Interviewer: The target is the bacterial large ribosomal subunit protein uL22: MEVSATAKYVRMSPQRGRAIARELPGLEINQAMATLAFMPNRAAAEIAKVVKSAAANAEHNYALDRDALRIQSVVVNDGPALRRFRAKSRGRVGMYVKRSGHITVTVEDGMT

The starting binder is a nanobody: EVQLVESGGGLVQAGGSLRLSCVASGITLRNRSLAWYRQPPGNERDWVATIRKSRTAYADSVKGRFTVSRDNAKNTLYLQMNSLEPEDTATYYCWDLKLRIWGQGTLVTVSS

The predicted pose of the binder on its target:
């Protein structure tokens, strides 16, 4: 059985999110959470929230054991990007981009 | 070596009842997370029910008709199936969520 959770319009770098997402399939939930906790970046923190949500969905809806679940997939898609301008010293203007992504985590119990 | 052995399948008329058993050897079933799955002829395996400690969950298609229970003294998982319908025809499997093992299955045939 596979159980998913999705977070849309998450403020993070989707490119960094995809790099992290590639390392997660096959990990048990606790292993995935520990791996993400060591990463000091926004994308890892946001992915961890979605992992927790997918595990909670499995426990709540299907009485599955969180300790017996594994990550099947983590998909990060690009969301809207917003170009913003901010004043810098000496009358200069700097451009920056606020990026967002959509995170889908699928967990599984091994019965597929 | 850990083994799960399903039994109790057979031919039954629609509206009838049947009790399936899953006997474990090499492991104690007390407090384990266990599930029943079924595979209808020519179809994919479907989740039926899960038991985790004292919590149970059921597929919508079997709620109110099927009851999962455990007898720790006999080291056996049960599936009580009442008000059987032809759509319940399948091979039924016992699944251990943590070890990710199942038995050989037991065939249930419900005739109209």
């Amino acid at each position: 059985m596979e159980v998913s959770a999705t977070a849309k319009y998450v403020r993070m770098s989707p490119q960094r999110g995809r790099a992290i997402a590639r390392e997660l399939p096959g990990l048990e939930i606790n292993q995935a959470m520990a791996t993400l906790a060591f990463m000091p970046n926004r994308a890892a923190a946001e992915i961890a929230k979605v992992v927790k949500s997918a595990a909670a969905n499995a426990e709540h809806n299907y009485a599955l054991d969180r300790d017996a679940l594994r990550i099947q997939s983590v998909v990060v898609n690009d969301g809207p990007a917003l170009r913003r301008f901010r004043a810098k010293s000496r009358g200069r203007v700097g451009m920056y981009v606020k990026r967002s992504g959509h995170i889908t985590v699928t967990v599984e119990d091994g019965m597929t | 070596e850990v083994q799960l052995v399903e039994s109790g399948g057979g031919l039954v008329q629609a509206g009838g009842s049947l009790r399936l058993s899953c006997v474990a050897s090499g492991i104690t079933l007390r407090n384990r997370s266990l599930a029943w799955y079924r595979q209808p002829p020519g179809n994919e395996r479907d989740w039926v029910a899960t038991i985790r400690k004292s919590r149970t969950a059921y597929a919508d298609s079997v709620k109110g008709r099927f009851t999962v229970s455990r007898d720790n003294a006999k080291n056996t998982l049960y599936l009580q199936m009442n008000s059987l319908e032809p759509e319940d025809t399948a091979t039924y499997y016992c699944w251990d969520l943590k070890l990710r093992i199942w038995g050989q299955g037991t065939l249930v045939t419900v005739s109209s």

How does it sit?

Designer: Numbering each chain sequentially, binder CDR1 and CDR2 meet the target's helix and loop from Glu59 to Asp65, while CDR3 reaches Ala68, Arg70 and the C-terminal tail. Framework Trp47 rests on target Met1 and Tyr62, and Tyr37 and Trp102 on target Met111. All structures and binding effects here are model predictions, not laboratory measurements.

Interviewer: Take Ser33Pro, Trp95Ser and Leu97Phe. Binder Ser33 hydrogen-bonds to target Asp65, Trp95 lies against the tail, and Leu97 meets target Leu64.

Designer: The mutant underperforms in silico, so the start remains the working design. No reliable pose emerges, though losing a hydroxyl and a large hydrophobic surface could both matter.

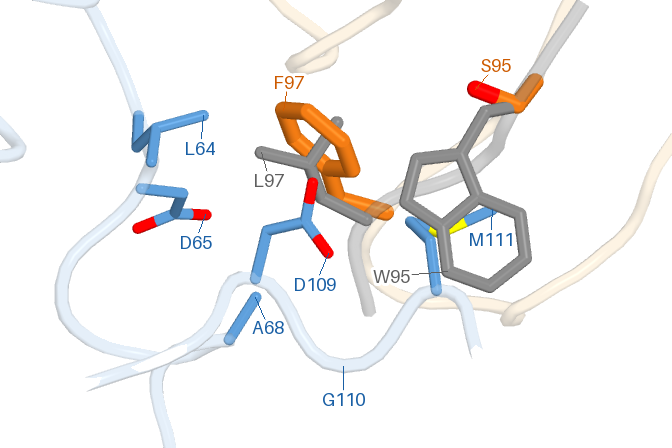
Leu97Phe and Trp95Ser near target Leu64 and Met111, with old side chains gray, new ones orange and target residues blue. The close-ups each come from a single predicted structure, whose polar contacts are dashed; a bond that most other predictions lack is treated as absent in the text.

Interviewer: What about Ser33Thr, Arg52Glu and Arg100Leu? The arginines form salt bridges with target Asp65 and Glu108, respectively.

Designer: It ranks far lower, with no dependable placement. Both bridges become impossible, and Glu52 might repel target Asp65.

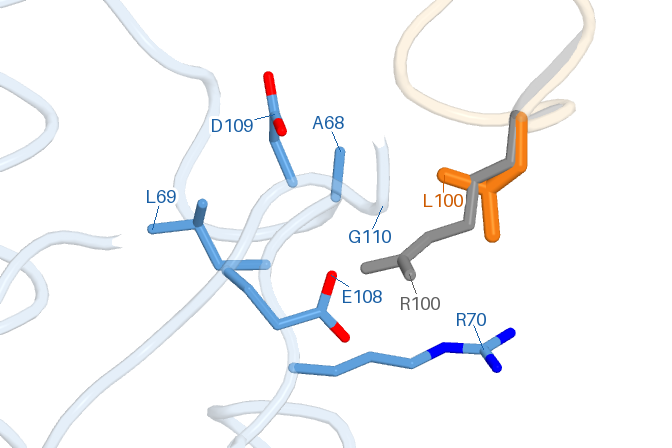
Arg100Leu overlaid on the earlier pose, near target Arg70 and Glu108.

Interviewer: And Arg52Asn, Arg55Leu and Lys98Arg? Besides Arg52's bridge, Arg55 bonds to the target's Glu59 backbone and Lys98 rests on target Ala68.

Designer: The ranking holds level, and the working design stays. Asn52 hydrogen-bonds to the target's Ala63 backbone, while Leu55 and Arg98 only graze the surface. The salt bridge appears replaceable, perhaps because the new bond compensates.

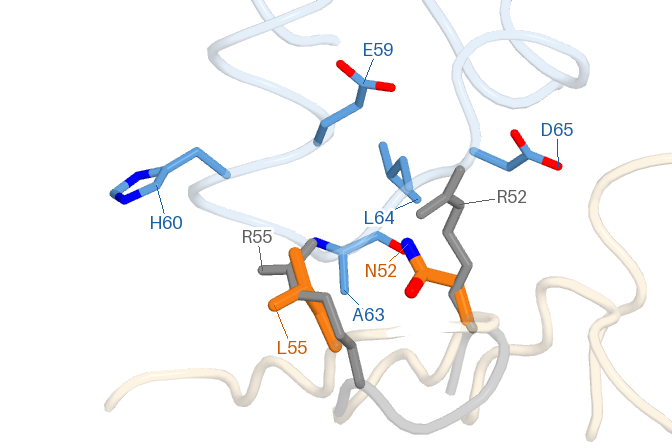
Arg52Asn and Arg55Leu near target Glu59, Ala63 and Asp65.

Interviewer: Suppose Ser33Pro and Lys98Arg accompany Ala57Val, where alanine sits against target Tyr62 and Ala63?

Designer: That underperforms badly in silico, and its position is uncertain. Proline cannot donate serine's hydrogen bond, and valine may crowd a close fit.

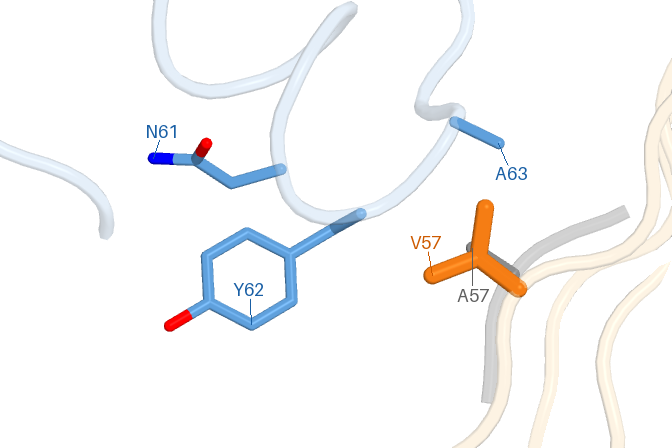
Ala57Val beside target Tyr62 and Ala63.

Interviewer: How about Arg55Tyr, Lys98Asn and Arg100Tyr, replacing contacts with target Glu59, Ala68 and Glu108?

Designer: This ranks much lower, without a trustworthy pose. Removing three positive charges beside an acidic surface is a plausible cause.

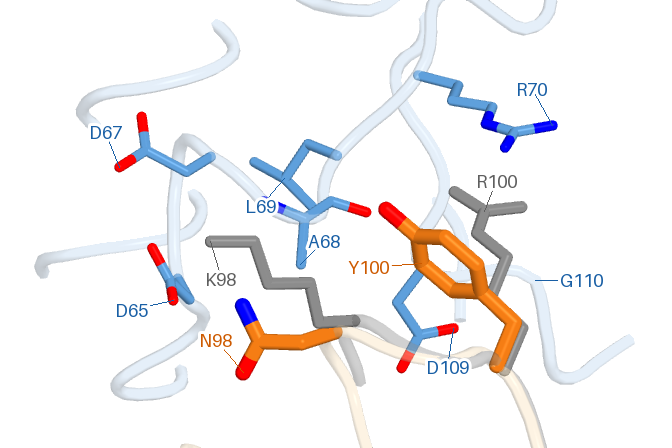
Arg100Tyr and Lys98Asn overlaid on the earlier pose, near target Asp67, Ala68 and Arg70.

Interviewer: Consider Ser33Gln, Arg52Tyr and Arg100Lys. Ser33 and Arg52 hold target Asp65, and Arg100 bonds to the target's Ala68 and Glu108 backbones.

Designer: The mutant falls far down the ranking and has no convincing pose. Glutamine may be too long for serine's place, but its effect isn't separable.

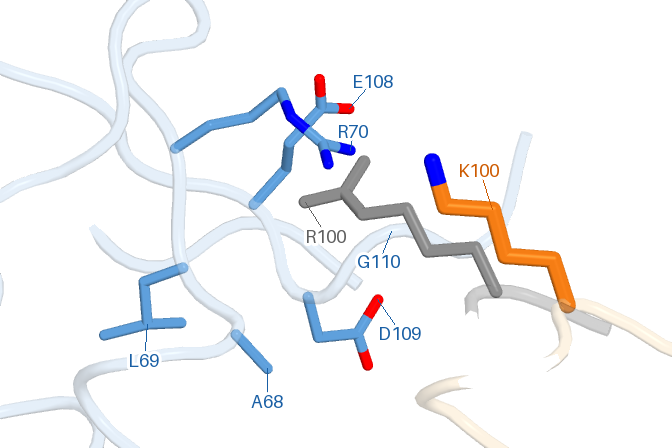
Arg100Lys near target Ala68, Arg70 and Glu108.

Interviewer: What of Arg52Trp, Lys98Phe and Arg100Gln, at the contacts with target Asp65, Ala68 and Glu108?

Designer: It underperforms heavily in silico. The placement is unresolved, although three positive charges again disappear together, which may poorly suit these acidic neighbors.

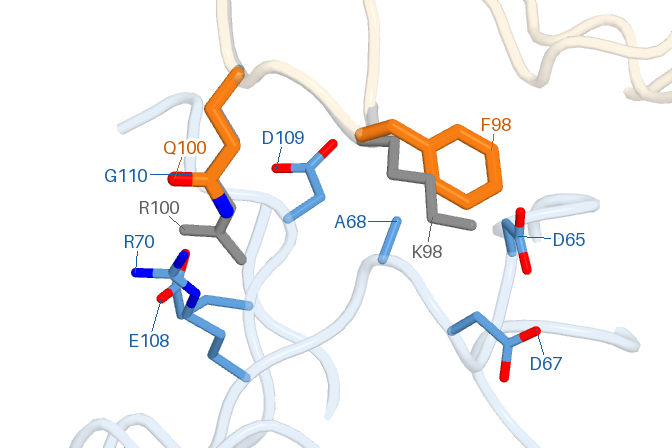
Arg100Gln and Lys98Phe overlaid on the earlier pose, near target Ala68 and Glu108.

Interviewer: Then Thr50Val, Arg52Leu and Thr56Tyr? Thr50 hydrogen-bonds to the target's Tyr62 backbone, Arg52 pairs with target Asp65, and Thr56 brushes target Ala63.

Designer: It ranks far lower, with no clear docking. Valine resembles threonine without the hydroxyl and leucine is nonpolar, so two lost polar contacts may be responsible.

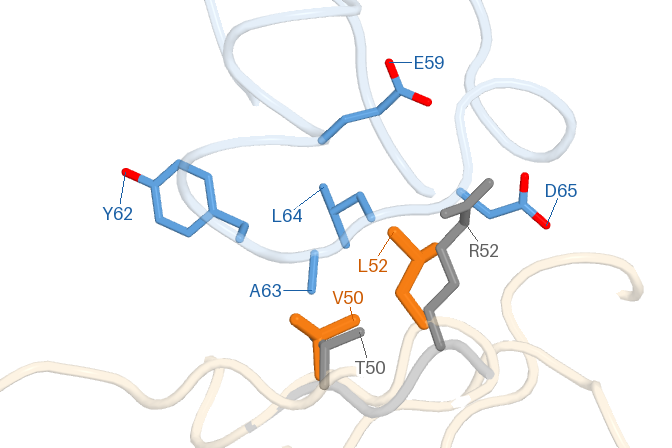
Arg52Leu and Thr50Val overlaid on the earlier pose, near target Tyr62 and Asp65.

Interviewer: And Arg52Tyr, Trp95Leu and Arg100Lys? The arginines bridge to target Asp65 and Glu108, while Trp95 bonds to the target's Asp109 backbone and covers Gly110 and Met111.

Designer: This outperforms the start in silico and becomes the working design. Tyr52 hydrogen-bonds to target Asp65. Binder Leu95, Leu97 and Lys100 gather around target Met111, although Tyr37 loses its tail contacts and Leu97 leaves target Leu64. The smaller leucine may let the methionine settle among nonpolar side chains. Tyr52 and Lys100 fare badly alongside Gln33 and Trp95, so context evidently matters.

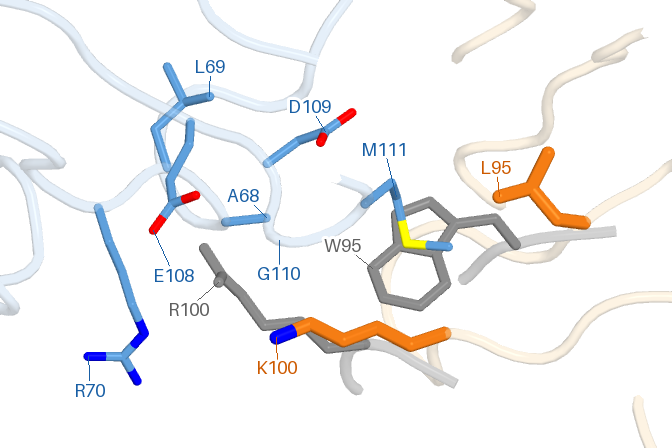
Arg100Lys and Trp95Leu near target Asp109, Gly110 and Met111.

Interviewer: From there, Thr50Val, Tyr52Phe and Leu97Gln? The old residues touch target Tyr62, Asp65 and Met111, respectively.

Designer: The mutant ranks well below the working design and lacks a credible pose. Two hydrogen-bonding hydroxyls vanish and a nonpolar contact turns polar; any of these could contribute.

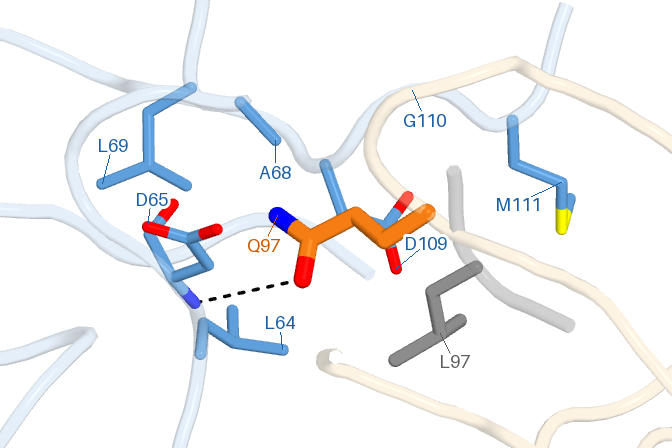
Leu97Gln near target Leu64 and Met111.

Interviewer: What about Thr50Ser, Tyr52Trp and Thr56Ile? Thr50 and Tyr52 hydrogen-bond to target Tyr62 and Asp65, and Thr56 skims target Ala63.

Designer: It ranks higher and takes over as the working design. Ser50 keeps the backbone bond, Trp52 spreads across target Ala63, Leu64 and Asp65, and Ile56 remains peripheral. Binder Ser33 gains a bond to the target's Asp65 backbone, and Tyr37 bonds to target Met1 and Asp109, though Arg55 releases the target's Glu59 backbone. Broader coverage of the loop may help, but no substitution earns the credit alone.

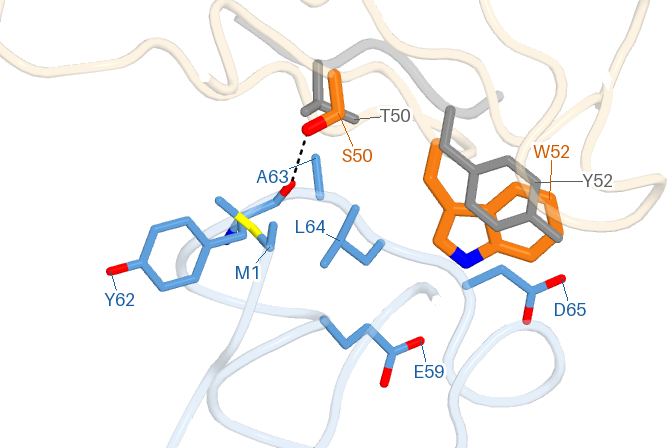
Tyr52Trp and Thr50Ser along target Tyr62, Ala63, Leu64 and Asp65.

Interviewer: Take Ser50Leu, Ile51Leu and Ile101Val. Ser50 holds the target's Tyr62 backbone; the isoleucines only brush target Ala63 and Met111.

Designer: That underperforms sharply in silico, with no reliable pose. I suspect Leu50, which adds bulk and cannot make serine's bond.

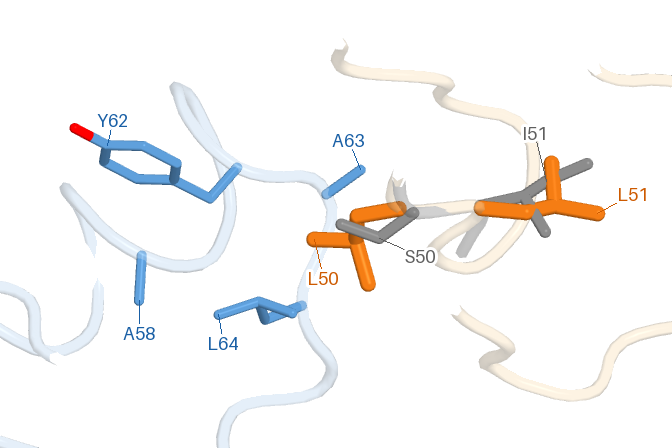
Ser50Leu and Ile51Leu overlaid on the earlier pose, near target Tyr62 and Ala63.

Interviewer: And Ser50Asn, Arg55Tyr and Lys98Arg? Ser50 bonds to target Tyr62, Arg55 now to target His60, and Lys98 lies loosely near target Asp65, Asp67 and Ala68.

Designer: It ranks lower. Asn50 preserves the backbone bond and Arg98 stays marginal, but Tyr55 rests on the helix without bonding to target His60. Binder Ser33 and Tyr37 also lose hydrogen bonds, suggesting a less favorable seating.

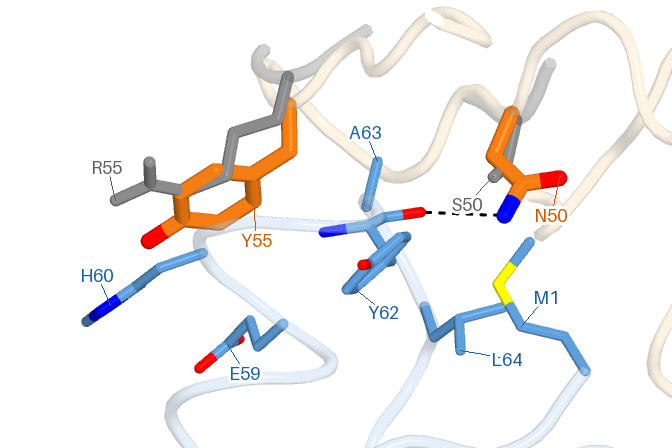
Arg55Tyr and Ser50Asn near target Glu59, His60 and Tyr62.

Interviewer: How about Ser33Leu, Ser50Thr and Trp52Leu? The serines bond to the target's Asp65 and Tyr62 backbones, and Trp52 covers the intervening loop.

Designer: The ranking drops steeply, and the pose is uncertain. Threonine works in earlier designs, so the lost hydroxyl at 33 and lost ring at 52 seem likelier causes.

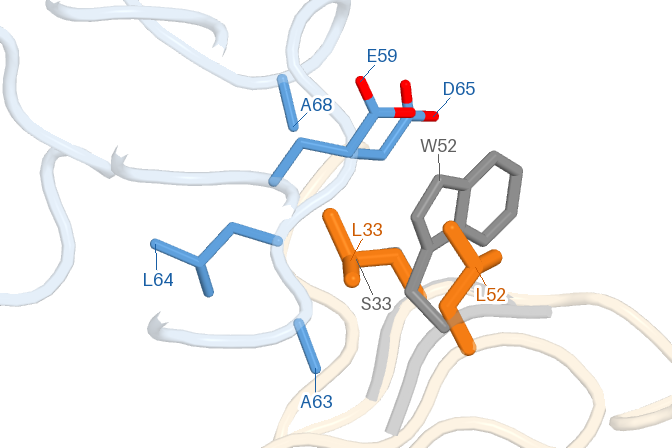
Trp52Leu and Ser33Leu overlaid on the earlier pose, near target Leu64 and Asp65.

Interviewer: Consider Asn31Asp, Trp52Arg and Ile56Thr. Asn31 has no steady partner, Trp52 spans target Ala63 to Asp65, and Ile56 grazes target Ala63.

Designer: It underperforms by a wide margin in silico. Arg52 restores the salt bridge to target Asp65 but misses Leu64, and binder Tyr37 loses its hold on target Met1, Asp109 and Met111. Asp31 and Thr56 contribute little contact. The bridge apparently cannot offset those losses.

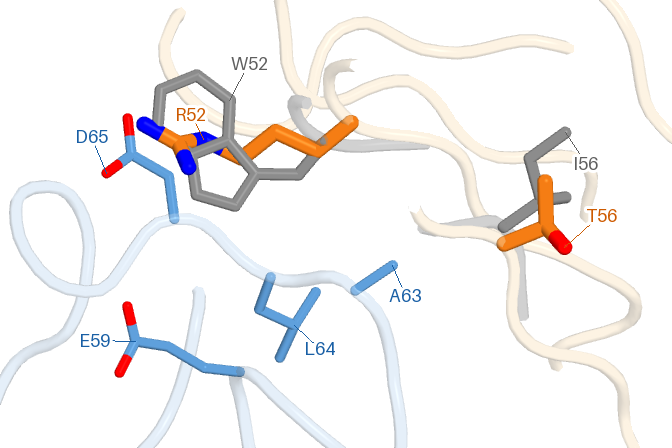
Trp52Arg and Ile56Thr near target Ala63, Leu64 and Asp65.

Interviewer: What of Ser33Leu, Ser50Thr and Ala57Leu, altering both serines' backbone bonds and alanine's contact with target Tyr62?

Designer: This ranks far lower, without a dependable placement. All three side chains grow, so crowding is plausible, and Leu33 again lacks the hydroxyl.

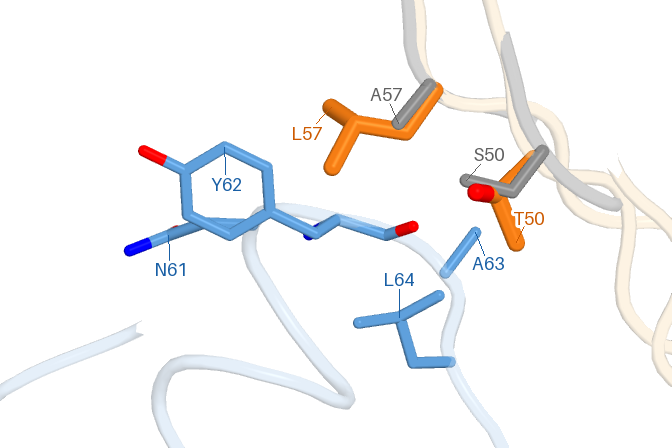
Ala57Leu and Ser50Thr overlaid on the earlier pose, near target Tyr62 and Ala63.

Interviewer: And Ser50Gly, Ile56Ser and Lys98Arg? Ser50 bonds to target Tyr62, while the other two touch the target only lightly.

Designer: The mutant lands much lower in the ranking. Arg98 gains a salt bridge to target Asp65 and Ser56 stays peripheral, but Gly50 loses the backbone bond, and binder Tyr37 and Leu97 leave target Met111. Those losses probably outweigh the charge pair.

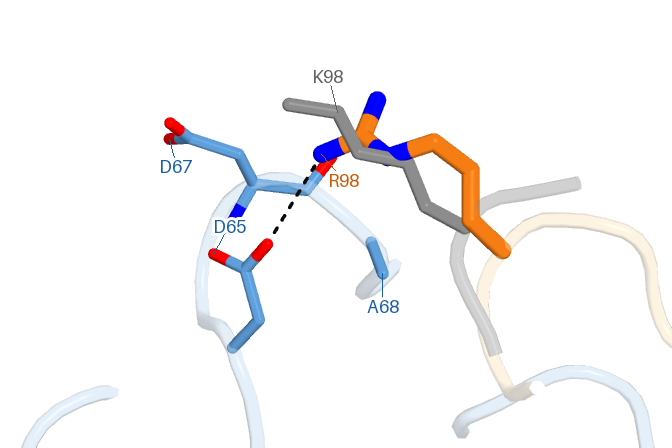
Lys98Arg near target Asp65, Asp67 and Ala68.

Interviewer: Then Trp52Arg, Leu97Arg and Ile101Tyr? Trp52 covers the loop, Leu97 rests on target Asp109 and Met111, and Ile101 brushes that methionine.

Designer: It underperforms greatly in silico. Arg52 and Arg97 form salt bridges with target Asp65 and Asp109, yet Arg97 abandons target Met111, Tyr101 finds no steady partner, and binder Ser33 and Tyr37 lose hydrogen bonds. Exposed charge pairs may be worth less here than close packing.

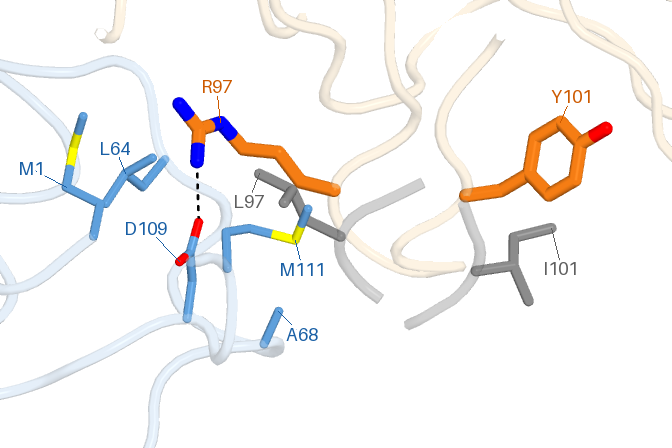
Leu97Arg and Ile101Tyr near target Asp109 and Met111.

Interviewer: Which design ranks highest overall?

Designer: The one carrying Thr50Ser, Arg52Trp, Thr56Ile, Trp95Leu and Arg100Lys. It far outperforms the start in silico, with moderate confidence in its predicted interface: EVQLVESGGGLVQAGGSLRLSCVASGITLRNRSLAWYRQPPGNERDWVASIWKSRIAYADSVKGRFTVSRDNAKNTLYLQMNSLEPEDTATYYCLDLKLKIWGQGTLVTVSS

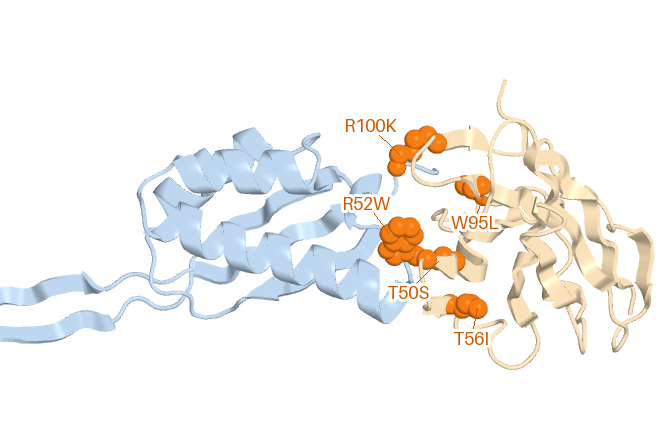
The final complex, with the target pale blue, the binder pale orange and side chains differing from the start as orange spheres.

Interviewer: What does this target want from a binder?

Designer: The predictions favor two anchoring regions. Along target Tyr62 to Asp65, they favor small hydroxyl side chains at binder 33 and 50 for backbone hydrogen bonds, a broad aromatic at 52, and a small residue at 57. Binder Trp47 covers target Met1 and Tyr62, while Arg55 reaches target His60.

Around target Met111, they favor nonpolar packing from binder Leu95, Leu97 and Trp102. Tyr37 and Lys100 join that packing and add hydrogen bonds to target Asp109.

They disfavor replacing Ser33, removing the hydroxyl at 50, enlarging Ala57, stripping several positive charges at once, or trading packing for salt bridges. Since substitutions always come in groups, each of these preferences is an inference.